The target was a MerR-family transcriptional regulator.

Target sequence: MGRNLQSGERLRPVDLARGHGLSTQAVRNYEEAGILPAAGRTPHGYRTYTSLHAGALRAFLALVPGHGHRTAASIMRAVNEGAVDEALRLIDESHAQLLDDRRTLQAVESALRDLEPTTGSGPGGGSGPAAGSGSGSGGTFIGPLAHKLGIRPATLRTWERAGLVRPRRDPLTGYRVYDEADVRDARLAHQLRRGGYLLEQIAPLIARVRAAGGLEPLEAALRDWHGRLSARGRALLAGAAGLEAYLHERRKTRS

Starting minibinder: MTEKEENRFILLIIVGITVIIALGLEEVTFEDVLEIAKEFRREGNMDPVKVMESVEKLGEERR

In silico complex, binder last:
């Protein structure tokens, strides 16, 4: 009664490497690090691998995009040492971090929404009787701005002296006029003051926002971050599928 | 974490992202900023100036 197995059970390092764009040295390094199970040897001493090693390599490569190389390697070592609960703990930590990062992104988006200038201040803004005649389309005065923020006009003057806002003066009246950039800077200063930051800590940040051209580039950056977190979530799913296939194959081989 | 501490943490992240954009630090990622901000939070030092300096230093080291 001969063996029921076919020629596909013996794989050389090059047979594993070829399918994944890896060097044979990378495959040997993965085995030595415990990412793959220990290799068999030919009678001539050459490394041989099986379909189980191919499954391990696929699982490791599927785990990397979601967990990173170091964590993926630790997961594979734990599984190959029979410590499946430790592998599951490492997986739980990656998901917890992703969930925390998603919550952080939502909080950042909410905070930025609070900093955006209001669209069209026409209905209520600048309704003061005397001061509105010359400025209704080009900016707002200190009183209406202070009222909107829930602060005193004296506070805005203090911020001006500290360099946080730079209103122009109306050449006819001499009144301070705050354009959209000034309103943005005042809103940001207000939020940072409520957060307990000192004016000297706030001033360098306001300067950076001006250099960036406002907060609009931040919206694009946050959209990209959202996409990256979504891609990481999908990568975690793909890694889980690869690892489960390997665990299933291990149970069949070891029974 | 308190609501005040959470708001300060979120503002540190906004600070760091602003620095990346303003200085064109192509080698610094949003994840780098998040990790810097988390480090300062763990140490109890939520200073936006120091976050800006850390992000700038990281950009210089990777250039």

All structures and binding outcomes here were predicted rather than measured.

## Candidate 1: Met46→Val

The short version for Met46→Val, in a binder loop: likely no change in binding. Methionine made a backbone hydrogen bond to target Tyr197, whereas valine only grazed that residue, and binder Arg8 stopped packing against it. These contacts seemed dispensable, and the starting sequence remained the working design.

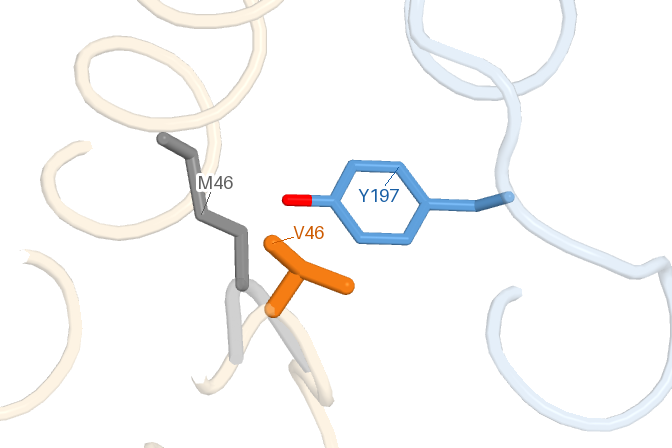
Met46→Val beside target Tyr197, with the old side chain gray, the new one orange and the target blue. Dashes in these pictures mark polar contacts in a single prediction; some don't hold up in repeat predictions, and the text doesn't count them.

## Candidate 2: Asn7→Arg

Introducing Asn7→Arg into helix 1 increased the binder's predicted affinity. Asparagine had no steady partner, while the longer arginine reached target Gly195. That packing apparently outweighed the cost of bringing a positive charge near target Arg194. The mutation was kept.

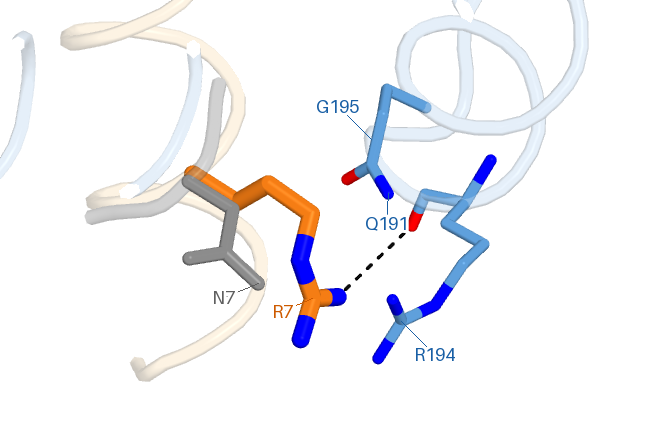
Asn7→Arg with target Gln191, Arg194 and Gly195.

## Candidate 3: Helices 1 and 3

Following Arg8→Leu, Ile10→Val, Ile14→Leu and Glu56→Arg, the binder was expected to bind far less tightly, and the set was dropped. No reliable pose emerged. Previously, Arg8 had lain against target Gly195 and Tyr197, and the isoleucines against target Ala107, Val108 and Leu112. Reversing Glu56's charge could have turned its salt bridge with target Arg208 into repulsion, but no single mutation could be blamed.

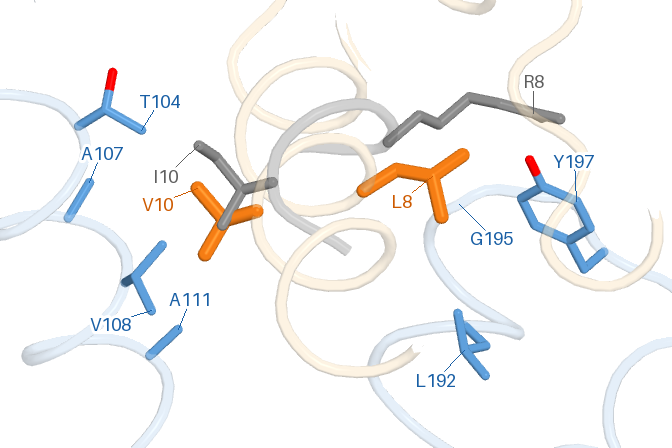
Ile10→Val and Arg8→Leu with target Ala107, Val108, Gly195 and Tyr197.

## Candidate 4: Phe30→Pro

The modelled interface with Phe30→Pro was better than the working design's. Phenylalanine had touched target Ala221 and Trp225. Proline kept only Trp225, but binder Ile14 gained target Val108, Ala111 and Leu218. Position 30 begins helix 2, where proline's restricted backbone is well suited and may have helped seat the binder. Proline was carried forward.

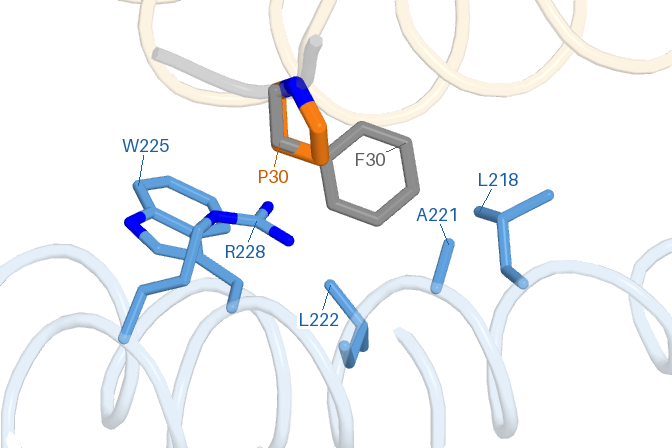
Phe30→Pro with target Leu218, Ala221 and Trp225.

## Candidate 5: Pro48→Ile

For Pro48→Ile in helix 3, the prediction was essentially unchanged binding. Isoleucine retained proline's contacts with target Tyr197 and Gln201 but lost Leu205, which binder Thr18 picked up. Gains and losses elsewhere appeared to cancel, and the working design kept proline.

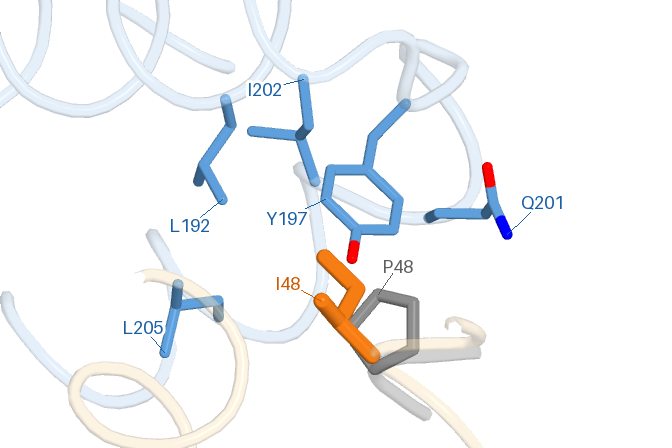
Pro48→Ile with target Tyr197, Gln201 and Leu205.

## Candidate 6: Along helix 1

Introducing Leu11→Lys, Val15→Leu, Ile17→Val and Ala22→Leu sharply decreased predicted affinity, and none was retained. The original residues had covered a largely nonpolar stretch including target Leu192, Leu205, Leu218 and Ala212. Burying lysine or crowding in larger side chains could have been costly, though the binder could not be placed well enough to tell.

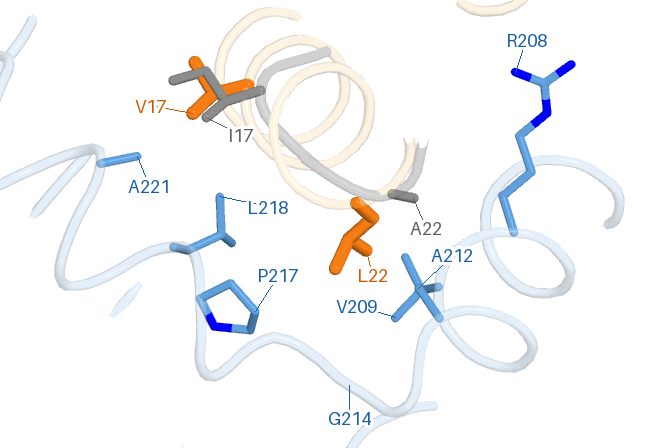
Ala22→Leu and Ile17→Val with target Arg208, Ala212 and Leu218.

## Candidate 7: Glu31→Ile

After Glu31→Ile in helix 2, the binder was expected to bind less tightly. Isoleucine still rested on target Trp225 but lost glutamate's packing and salt bridge with target Arg228. Binder Lys38 also lost its bridge to target Asp100. The site seemed to prefer a polar partner, and glutamate stayed.

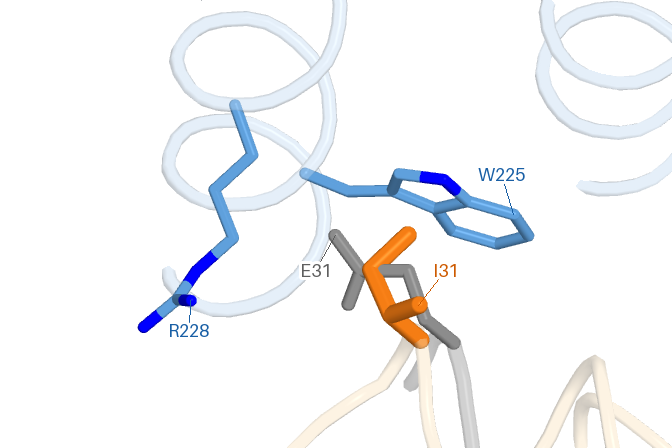
Glu31→Ile with target Trp225 and Arg228.

## Candidate 8: Across the three helices

With Arg8→Trp, Ile10→Tyr, Glu31→Asp and Pro48→Met, the computed interface was about as good as the working design's, which stayed in place. Trp8 packed against target Tyr197 and Gln201 without arginine's hydrogen bonds, and Tyr10 kept target Ala107 and Val108. Asp31 exchanged the bridge to target Arg228 for a hydrogen bond to Trp225, near the target's like-charged Asp101. Met48 kept target Leu205 but traded Tyr197 and Gln201 for Pro204. Individual effects may have offset one another.

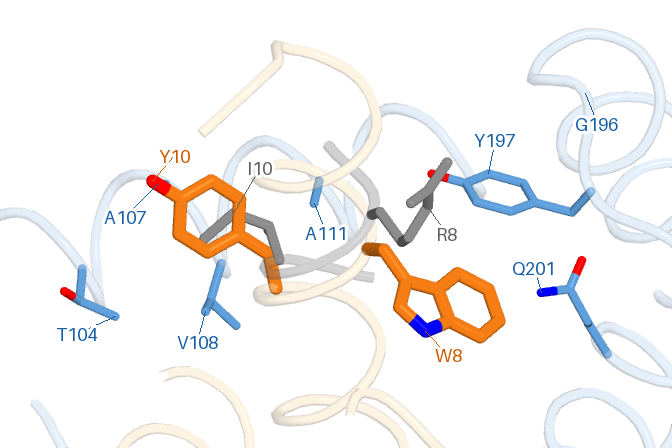
Ile10→Tyr and Arg8→Trp with target Ala107, Val108, Tyr197 and Gln201.

## Candidate 9: Helices 1 and 2

The verdict on Arg8→Leu, Ile14→Arg, Ile17→Glu and Lys38→Leu: likely far worse binding. The set gave no trustworthy pose and was discarded. Charges replaced isoleucines that had faced hydrophobic target residues, including Val108, Leu218 and Trp225, while Leu38 could not reproduce lysine's salt bridges to target Asp100 and Asp101. Either mismatch could have contributed.

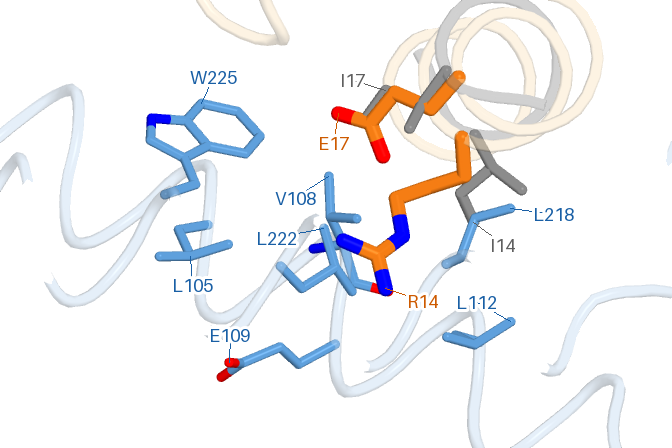
Ile14→Arg and Ile17→Glu, laid onto the earlier design's pose, with target Val108, Leu218 and Trp225.

## Candidate 10: Lys4→Ser

Introducing Lys4→Ser early in helix 1 left predicted affinity about the same. Lysine had leaned on target Gly195, whereas serine found no lasting contact, suggesting that this packing contributed little. The mutation was not adopted.

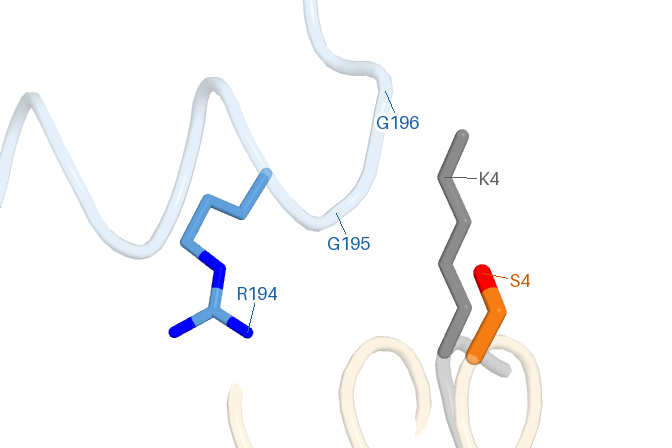
Lys4→Ser with target Arg194, Gly195 and Gly196.

## Candidate 11: Leu34→Ile

Following Leu34→Ile in helix 2, the binder was predicted to bind much less tightly. Isoleucine kept target Trp225 and added Thr104, yet binder Ile14 lost target Val108, Ala111 and Leu218. Similar Ile14 losses had been tolerated before, so the contacts did not explain so large a drop. Branching nearer the backbone may have strained the helix. Leucine stayed.

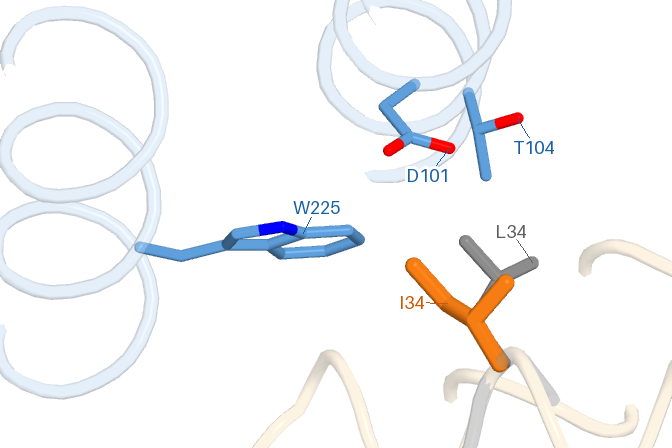
Leu34→Ile with target Asp101, Thr104 and Trp225.

## Candidate 12: Leu11→Phe

The modelled interface with Leu11→Phe, in helix 1, surpassed the working design's. Leucine had contacted target Gln191 and Leu192, and phenylalanine contacted Leu192 and Tyr197. The larger ring probably filled this hydrophobic site better. Binder Thr18 and Ala22 also gained target Arg208, although binder Arg8 lost its backbone hydrogen bond to Tyr197. Phenylalanine was carried forward.

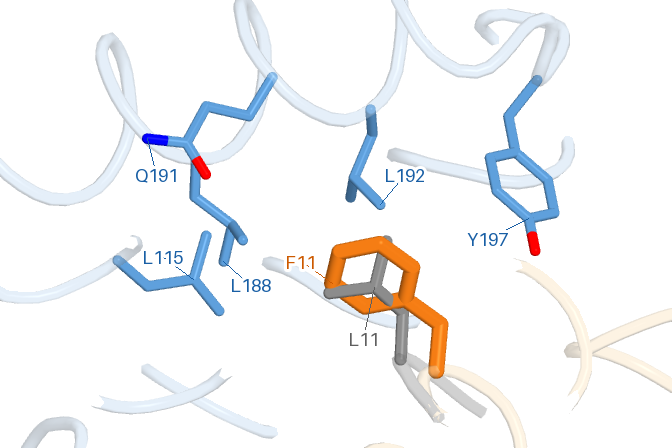
Leu11→Phe with target Gln191, Leu192 and Tyr197.

## Candidate 13: Positions 22, 34, 48 and 49

In short, Ala22→Val, Leu34→Glu, Pro48→Ser and Val49→Lys gave far worse predicted binding and were left behind. Ala22 had nestled against target Arg208, Ala211 and Ala212, Leu34 against target Trp225, and Pro48 against target Gln201, which Val49 only brushed. Crowding at position 22 or charge at 34 was a plausible cause, but the new pose was too uncertain to say.

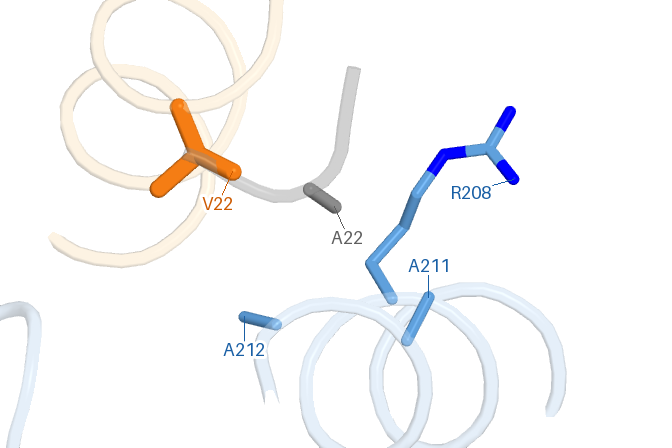
Ala22→Val, laid onto the earlier design's pose, with target Arg208, Ala211 and Ala212.

## Candidate 14: Pro30→Asn

Introducing Pro30→Asn at the start of helix 2 decreased computed affinity. Both residues touched target Trp225, so the contacts offered no explanation. Proline's rigidity may have mattered, and it was retained.

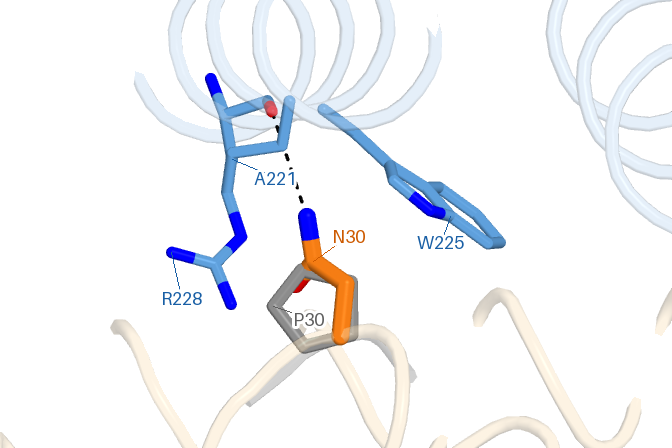
Pro30→Asn with target Ala221, Trp225 and Arg228.

## Candidate 15: Positions 15, 23, 31 and 48

Following Val15→Ala, Leu23→Glu, Glu31→Asp and Pro48→Ile, the binder was expected to bind more tightly, and all were kept. In helix 1, Ala15 preserved the contact with target Leu205, and Glu23 formed a salt bridge with target Arg208, which leucine had hardly reached. Asp31 swapped the bridge to target Arg228 for a hydrogen bond to Trp225, and Ile48 shifted from target Gln201 to Tyr197 and Leu205. The new charge pair was an appealing explanation, but it was never tested alone.

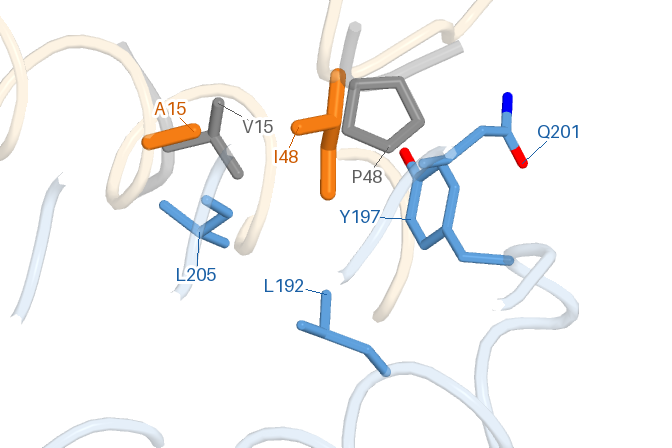
Pro48→Ile and Val15→Ala with target Tyr197, Gln201 and Leu205.

## Candidate 16: Positions 3, 4, 8 and 38

With Glu3→Gln, Lys4→Gly, Arg8→Tyr and Lys38→Asn, the predicted interface was worse than the working design's, so none was adopted. Positions 3 and 4 lost touch with target Arg194 and Gly195, as did binder Arg7. Tyr8 kept arginine's packing and its hydrogen bond to target Gly195, but not those to Gly196 and Tyr197. Asn38 gave up the salt bridge to target Asp101. These losses may have added up.

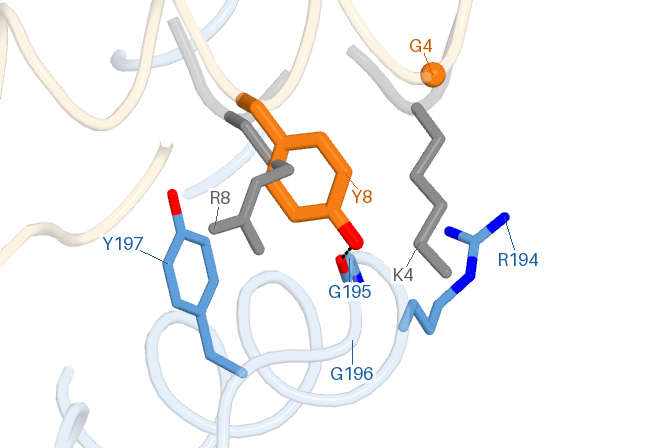
Arg8→Tyr and Lys4→Gly with target Arg194, Gly195, Gly196 and Tyr197.

## What the predictions favored

Candidate 15 was the best overall, predicted to bind far better than the start. It carried Asn7→Arg, Leu11→Phe, Val15→Ala, Leu23→Glu, Phe30→Pro, Glu31→Asp and Pro48→Ile.

Final sequence: MTEKEERRFIFLIIAGITVIIAEGLEEVTPDDVLEIAKEFRREGNMDIVKVMESVEKLGEERR

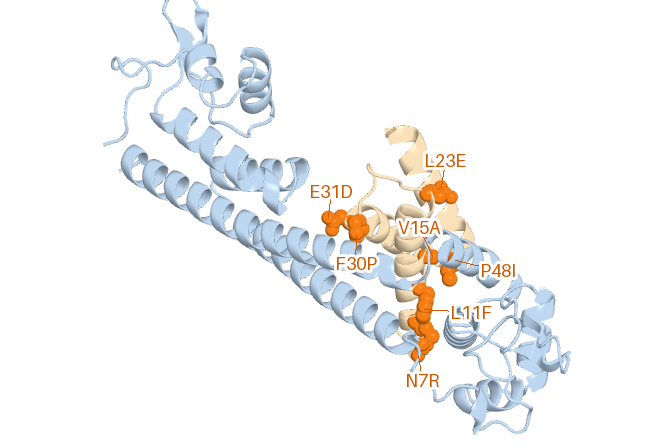
The final complex, with the target pale blue, the binder pale orange and side chains that differ from the start as orange spheres.

The predictions favored a hydrophobic face on binder helix 1. Isoleucines 10, 13, 14, 17 and 21 covered the surface around target Val108, Leu112 and Leu218, with aromatic Phe11 against target Leu192 and small residues fitting at binder positions 15 and 22. Around target Trp225, the binder did best with proline at 30, an acidic residue at 31 and specifically leucine at 34. Nonpolar Ile48 and Met52 in helix 3 covered target Leu205.

Polar contacts surrounded this core: binder Arg7 and Arg8 near target Gly195, binder Lys38 opposite target Asp101, and binder Glu23 and Glu56 opposite target Arg208. The predictions argued against isoleucine at binder position 31 or 34 and asparagine at 30. On the weaker evidence of combined mutations, they also argued against charging the hydrophobic face or removing the salt bridges around it.